Mutations in a minibinder against a DUF3473 domain-containing protein

The target was a DUF3473 domain-containing protein from Gemmatimonadota.

Target sequence: MSSAPIASTFEAERSVPESSDGRAAGYHHFTVDVEEYFQVSALEPFVARDRWEEMESRVGQATERLLELMEGHGSRGTFFVLGWIAERYPGLVQSISKAGHEVASHGWGHEKVTTQTRAEFRESVRTSRDALEQITGQEVLGYRAPSFSIVEGHDWALDILVEEGYRYDSSLFPVRRRGYGYASGRREPHWLERPGGPLLEFPPATLRRFGTNLPAAGGAYFRLFPYGFVEAGLRQAEARGVPATFYIHPWEWDEGQPVFDVPSFTRIRHYGGLGRTWGRLQRLLRTFRFNSIRASLASVPR

Starting binder sequence: GLREYLTQLQQGLKDFIIEYAQVKAVIESMYAELMNSGEYDFAKELYDDFMKFKRISGLEVAEYTMHIKTQKEKIANGESDN

The two are predicted to dock like this:
């Protein structure tokens, strides 16, 4: 009997060898955008940034629960941490690093790239990296933009990443979606050639079917789409011989978080499925092998 | 303004309807493949999970529809675009 229902709908994907522990032989990337429940783009109209200091902090307990789960499965990941979080909770950042995970930058204050000047973006990626390196004592190699906000027309952000010494980006989501898609992007890890030098790109996972790339990497899609959808996306990457990049946020399994007074359609999309996340994460970690993006840097073909 | 927000709601509903249709088509294809392969238990699991998604999607459509109606009424009543 197949261990993964959706993998059996893609025959090429079902032929991928399994490891001795029953999981797929290749590694995917488990990534976490480390944010508080109040630091999300969907909530920006309803939660002013100057109110953040007065909000109950929940990122620590939610993240530590995930660290325990990942340890139990022998999995490692990449944690993209906001400078705002690092400044206030350096002990959490140290716990992530000491557990063997890669720490990477999520910018400073969860600002979309599309709302920043070039100078503001440079300051954000420089100061967040500096803070994270000071805390961990390890080089920060990667960046992920809040809300995947490096979109077409904002490639200048990639150039600044190169200039600032970043080795990789994980912000270019190759889907056609309003506000975050980079529809012309490649689906697999690949090299970007920039004026200041090369930069690796690790796009979030997609499922390509009927000539269209569909999001299959995490977030609300992980909670609200049928589970087999994300599994099919990861299996499709395995069949192509490349790792897929999954993403999630600590608040997505925090059923006790405060619920803000937002329009009902925002409530359904943002808060829907929180009770499903944890069981789905357990299933995902049982089914696939995961490592940090850092572990894959030497493996990406030119 | 009120008219700009109405446009955003209408576009949101359209985007959501497209998303639902895309997911449905993919799930139907996967279901057919599972059934053809004799994977009946996994096909049932996929169908059951899709039905939960369909229910949530219906609630989201209803909420968009209600908000669009409310916004149109505000505009028809001469409420400010501020």
């Amino acid at each position: 009997m197949s261990s993964a229902p959706i993998a059996s709908t893609f025959e090429a994907e079902r032929s991928v060898p399994e490891s001795s522990d029953g999981r797929a032989a290749g590694y995917h990337h488990f990534t976490v955008d480390v944010e508080e429940y109040f630091q999300v783009s969907a909530l920006e109209p309803f939660v002013a940034r100057d109110r953040w200091e007065e909000m109950e902090s929940r990122v620590g307990q939610a993240t530590e629960r995930l660290l325990e789960l990942m340890e139990g499965h022998g999995s490692r990941g990449t944690f993209f941490v906001l400078g705002w979080i690092a400044e206030r909770y350096p002990g959490l950042v140290q716990s992530i690093s000491k557990a063997g995970h890669e720490v990477a930058s999520h910018g400073w204050g969860h600002e979309k790239v599309t709302t920043q000047t070039r100078a503001e973006f440079r300051e954000s990626v420089r100061t967040s990296r500096d803070a994270l390196e000071q805390i961990t004592g390890q080089e920060v190699l990667g960046y992920r933009a809040p809300s995947f906000s490096i979109v077409e027309g904002h490639d200048w952000a990639l150039d600044i990443l190169v200039e600032e010494g970043y080795r990789y980006d994980s912000s270019l989501f190759p889907v056609r979606r309003r506000g975050y898609g980079y529809a012309s992007g490649r689906r697999e890890p690949h090299w970007l050639e920039r004026p200041g030098g090369p930069l690796l790109e690790f796009p979030p996972a997609t499922l390509r079917r009927f000539g269209t790339n569909l999001p299959a990497a995490g977030g609300a899609y992980f909670r609200l789409f049928p589970y087999g959808f994300v599994e099919a996306g990861l299996r499709q990457a395995e069949a192509r011989g490349v790792p897929a990049t999954f993403y999630i946020h600590p608040w997505e399994w925090d059923e006790g978080q405060p619920v803000f007074d937002v329009p009902s359609f925002t409530r359904i999309r943002h808060y829907g499925g929180l009770g499903r996340t944890w069981g789905r994460l357990q299933r995902l970690l049982r089914t696939f092998r995961f490592n940090s993006i850092r572990a894959s840097l030497a493996s990406v073909p030119r | 303004g009120l008219r700009e927000y109405l446009t955003q709601l209408q576009q949101g509903l359209k985007d959501f309807i497209i998303e639902y249709a895309q997911v449905k088509a993919v799930i139907e294809s996967m279901y057919a493949e599972l059934m053809n392969s004799g994977e009946y238990d996994f096909a049932k699991e996929l169908y059951d999970d899709f039905m939960k998604f369909k229910r949530i999607s219906g609630l989201e459509v209803a909420e968009y529809t209600m908000h669009i109606k409310t916004q149109k009424e505000k505009i028809a009543n001469g409420e400010s675009d501020n």

All structures and mutational effects were computed, and none was measured experimentally.

The first mutant, E63S, shortened a glutamate in binder helix 2 that hydrogen-bonded to target S264 and lay against I268. The mutation was predicted to be strongly affinity-enhancing. Serine kept the bond to S264, rested against target F265 and hydrogen-bonded to its backbone, probably because a short side chain suited a close approach to the main chain. This mutant became the working design.

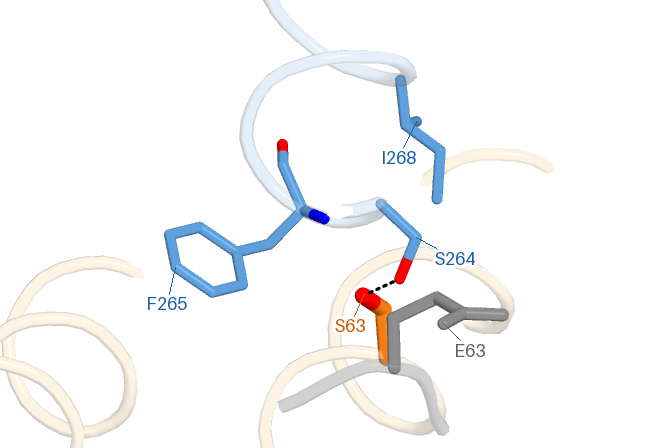
E63S beside target S264, F265 and I268, with the old side chain gray, the new one orange and target residues blue. Each close-up shows one of several predicted models, with close polar atoms joined by dashes; some don't hold up in repeat predictions, and the text doesn't count them.

E33I replaced a helix 1 glutamate that touched target T9 and formed a salt bridge with R209. In this variant, the predicted interaction was greatly weakened, and the mutation was dropped. The isoleucine could not be placed reliably, so contacts offered no explanation. A bulky, β-branched residue may have fitted this part of the helix poorly.

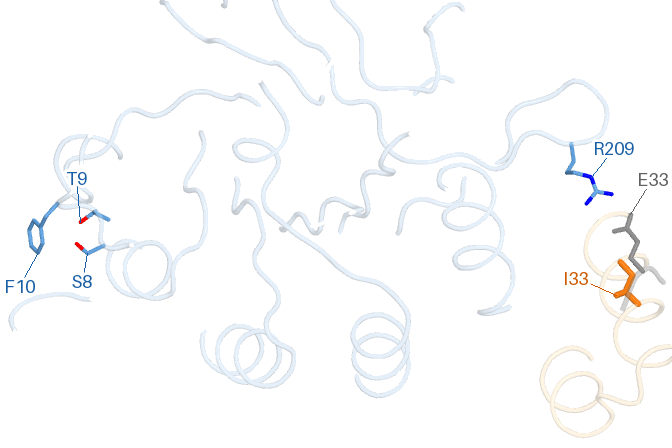
E33I with target S8, T9, F10 and R209.

E33P/Y64Q changed the same glutamate together with a helix 2 tyrosine that lay against target F265. Applied to the working design, the pair strongly disfavored modelled binding and was not kept. Proline touched target I6 and glutamine still met F265, but binder H67 lost its contacts with target P263 and S264. Proline may have distorted the helix, although the two effects were not separated.

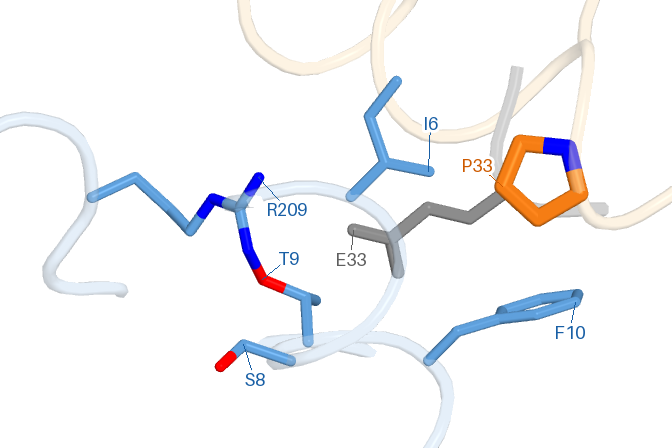
E33P with target I6, S8, T9, F10 and R209.

E39G removed a binder loop side chain that had no lasting contact with the target. The variant lost substantial predicted affinity and was discarded. Glycine made no stable contact either, leaving the result unexplained at the interface. Added loop flexibility may have loosened the arrangement of the helices.

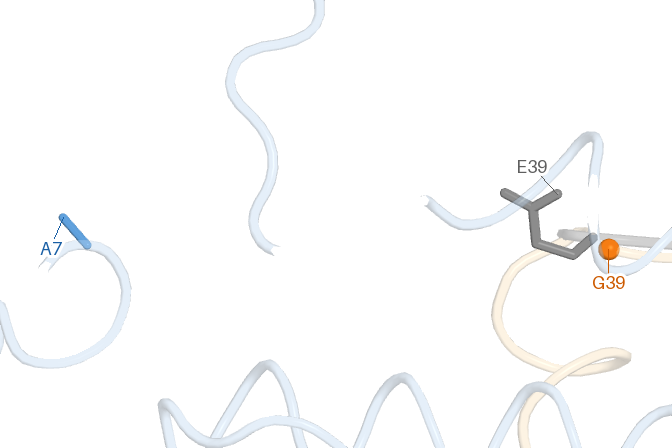
E39G with target A7.

D15S/E33Q neutralized two helix 1 acids that formed salt bridges with target R178 and R209, respectively. The combination was computed to be strongly affinity-reducing and was rejected. Serine only grazed R178, and glutamine scarcely reached target T9, F10 and R209. Binder I27, S29 and H67 also lost contacts with target F229, F210 and S264, respectively. This suggested a broader loosening that could not be assigned to either mutation alone.

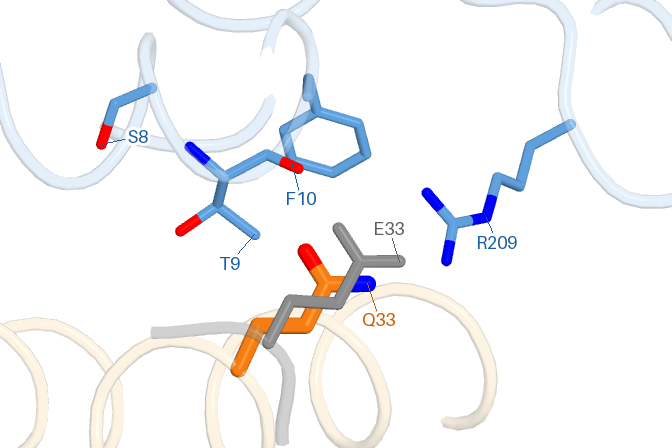
E33Q with target S8, T9, F10 and R209.

F16V shrank a helix 1 phenylalanine that only brushed target R269. The modelled interaction was strengthened, and F16V joined E63S in the working design. Valine remained equally peripheral, while binder E60 gained packing against R269 and binder E19 lost a salt bridge to target R177. Removing the ring may have let R269 settle against helix 2.

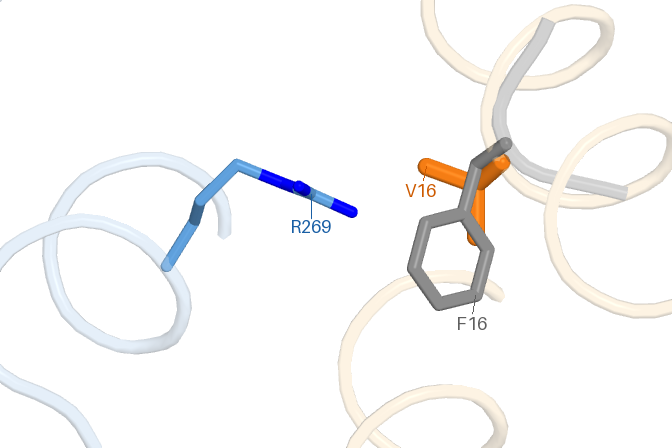
F16V with target R269.

K52E reversed the charge of a helix 2 lysine that had no consistent target partner. The mutation was predicted to be binding-neutral and was not carried forward. Glutamate made only glancing contact with target R276, apparently too little for the opposite charges to matter.

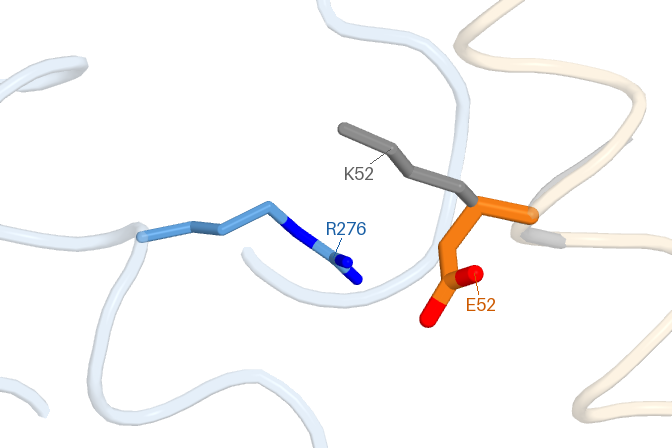
K52E with target R276.

E60Y replaced a helix 2 glutamate that lay against target I268 and R269 and formed a salt bridge with the latter. The variant lost predicted affinity, so glutamate stayed. Tyrosine contacted target F265, I268 and R269 and hydrogen-bonded to the arginine. Broader packing and a neutral hydrogen bond probably did not compensate for the lost charge pair.

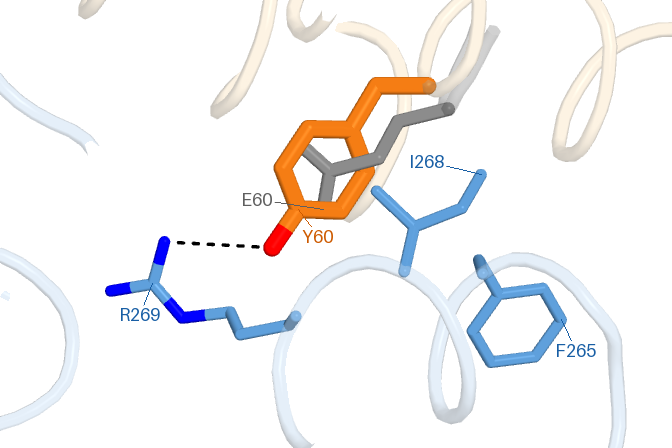
E60Y with target F265, I268 and R269.

M30L exchanged a helix 1 methionine that rested on target F10 and A232. It was classed as affinity-neutral in the prediction and was not adopted. Leucine kept both partners, while binder L46 gained contact with target G228 and binder E60 lost contact with target I268. The site seemed to accept either hydrophobic side chain.

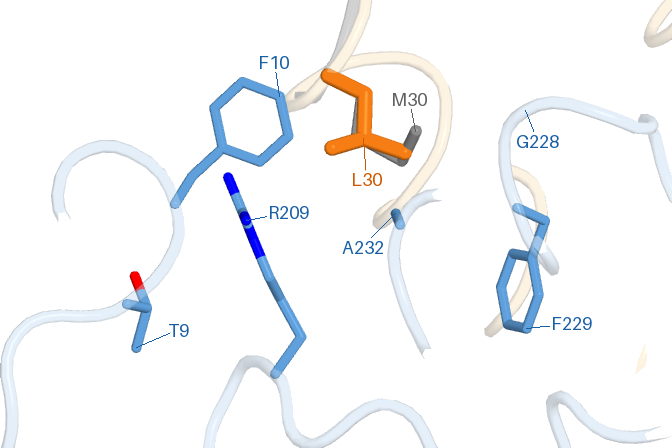
M30L with target T9, F10, R209, G228, F229 and A232.

E33A truncated the helix 1 glutamate that paired with target R209. The computed interaction was preserved, and the working design was left unchanged. Alanine touched target T9, as did binder M30 and L34, and L34 also reached target P5. The salt bridge therefore appeared dispensable, at least alongside F16V. Small, helix-favoring alanine may have allowed compensating packing that the isoleucine, proline and glutamine mutants did not achieve.

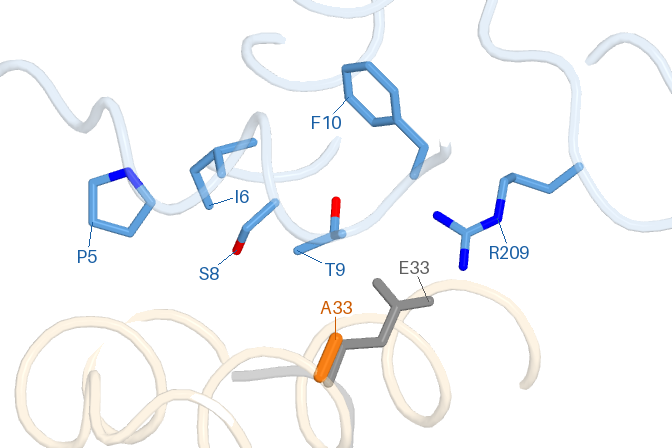
E33A with target P5, I6, S8, T9, F10 and R209.

E19L altered a helix 1 glutamate that lay against target F225 and formed a salt bridge with R269. Applied to the working design, it was neutral for predicted binding and was not retained. Leucine still met F225, and binder L46 gained contact with target G228. Nonpolar packing on the ring may have offset the missing charge.

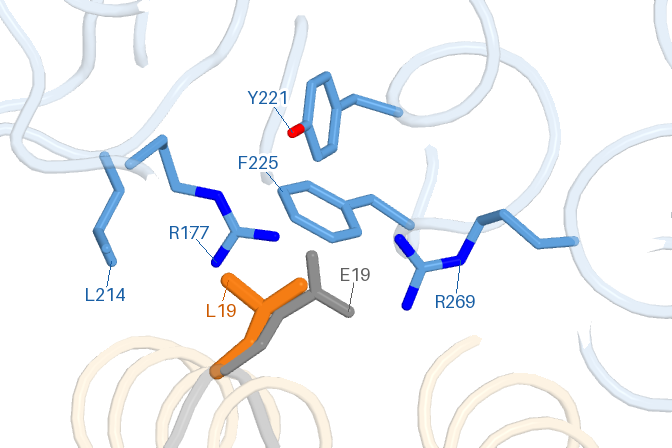
E19L with target R177, L214, Y221, F225 and R269.

I27F/F42R changed a helix 1 isoleucine that touched target P226 and F229, and a helix 2 phenylalanine that by then had no stable target contact. The variant gained predicted affinity, and both mutations entered the working design. Arginine formed a salt bridge with target E231. Although binder F27 only skimmed target F229, binder M30 and L46 now packed against that ring, and binder F53 traded target P226 for L224. The new charge pair and the repacking were both plausible causes, but neither mutation was tested alone.

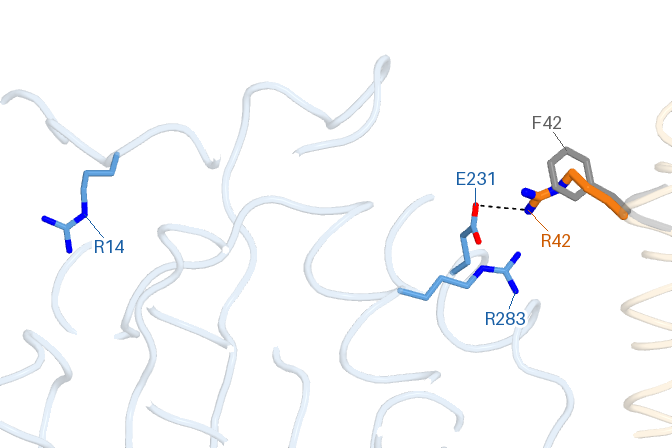
F42R with target R14, E231 and R283.

E19M again replaced the binder glutamate that contacted target F225 and R269. It was predicted to be affinity-neutral and was set aside. Methionine gave up the salt bridge and spread across target R177, P215, Y221 and F225. As with leucine, packing appeared to substitute for charge without a net benefit.

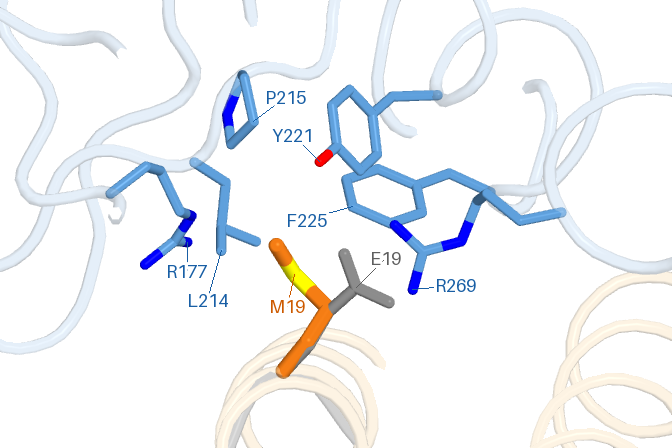
E19M with target R177, L214, P215, Y221, F225 and R269.

S63T added a methyl group to the binder serine that hydrogen-bonded to target S264 and the F265 backbone. The modelled interaction was maintained, and serine was kept. Threonine touched both residues without either hydrogen bond. The earlier gain at this position may thus have owed more to replacing a long, charged side chain with a small one than to those bonds.

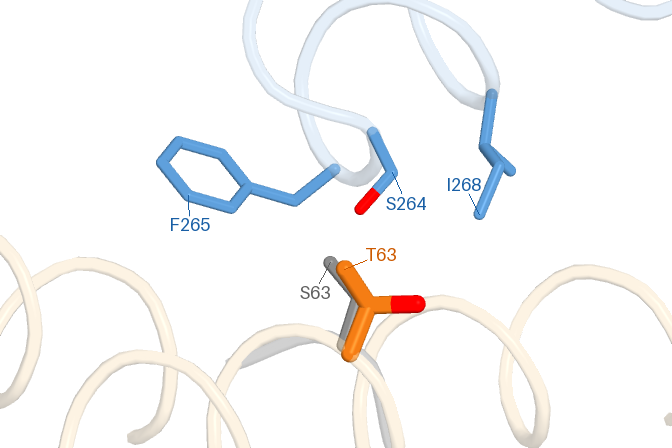
S63T with target S264, F265 and I268.

A25P/M35I changed two helix 1 residues, an alanine resting on target F210 and a methionine with no persistent target contact. Together they were neutral for computed binding and were not carried forward. Proline still met F210, and isoleucine stayed off the interface. Binder Q22 gained contact with target T212, while binder F53 lost target L224. Proline usually strains a helix, and the contacts did not explain why it was tolerated here.

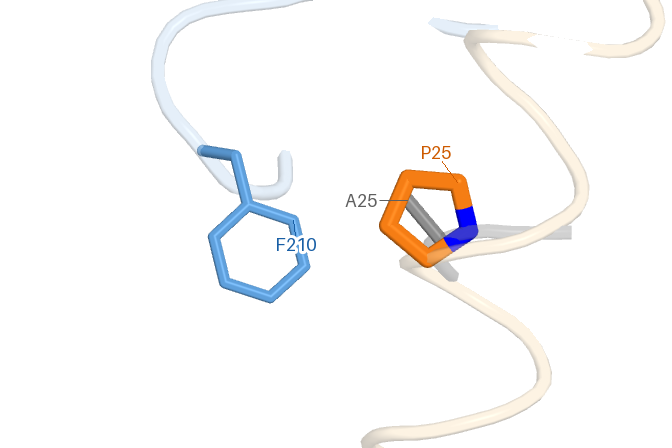
A25P with target F210.

Q22E/F53Y altered a helix 1 glutamine lying against target L214 and a helix 2 phenylalanine lying against target L224 and F225. The variant kept about the same predicted affinity and was not adopted. Glutamate exchanged L214 for a salt bridge with target R177, and tyrosine retained both of the ring's partners. Each mutation may have been neutral, or their effects may have cancelled.

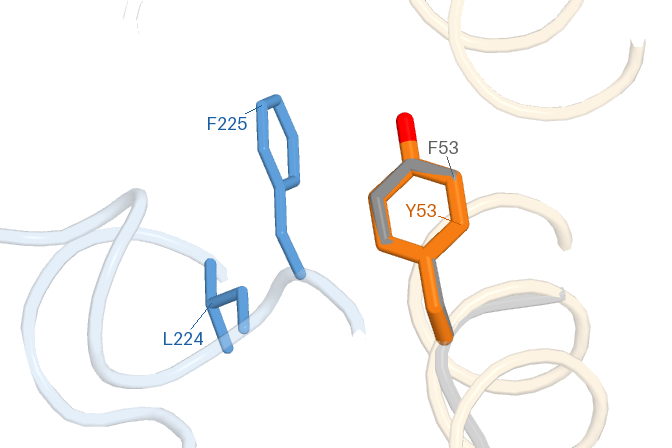
F53Y with target L224 and F225.

The best design overall was F16V/I27F/F42R/E63S. It was predicted to bind far better than the starting design, and its interface was modelled with confidence.

Final binder sequence: GLREYLTQLQQGLKDVIIEYAQVKAVFESMYAELMNSGEYDRAKELYDDFMKFKRISGLEVASYTMHIKTQKEKIANGESDN

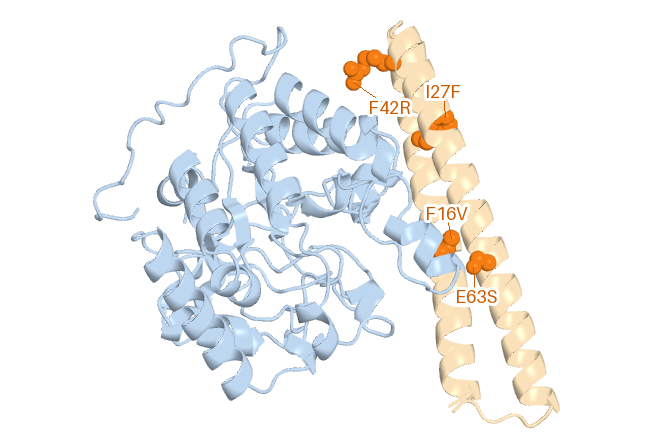
The final complex, with the target pale blue, the binder pale orange and side chains that differ from the start shown as orange spheres.

Taken together, the predictions favored a hydrophobic center flanked by complementary charges. Nonpolar binder residues V23, V26, M30, L46, F53 and I56 covered target F210, L214, L224, F225, F229 and A232, while binder L9, Y64 and H67 gathered around target F265. Binder acids D15, E45, D49 and E60 paired with target R178, R283, R280 and R269, respectively, although of these only E60 was mutated alone. The clearest preference was for a small hydroxyl residue, serine or threonine, at binder position 63. The predictions also favored valine over phenylalanine at 16, and arginine at 42, facing target E231, in combination with phenylalanine at 27.

Binder position 19 accepted glutamate, leucine or methionine, position 30 methionine or leucine, and position 33 glutamate or alanine, so not every salt bridge was needed. The predictions argued against glutamate at 63, tyrosine at 60, isoleucine at 33 and the pairs E33P/Y64Q and D15S/E33Q. They also disfavored glycine at loop position 39, even though that residue made no lasting contact with the target.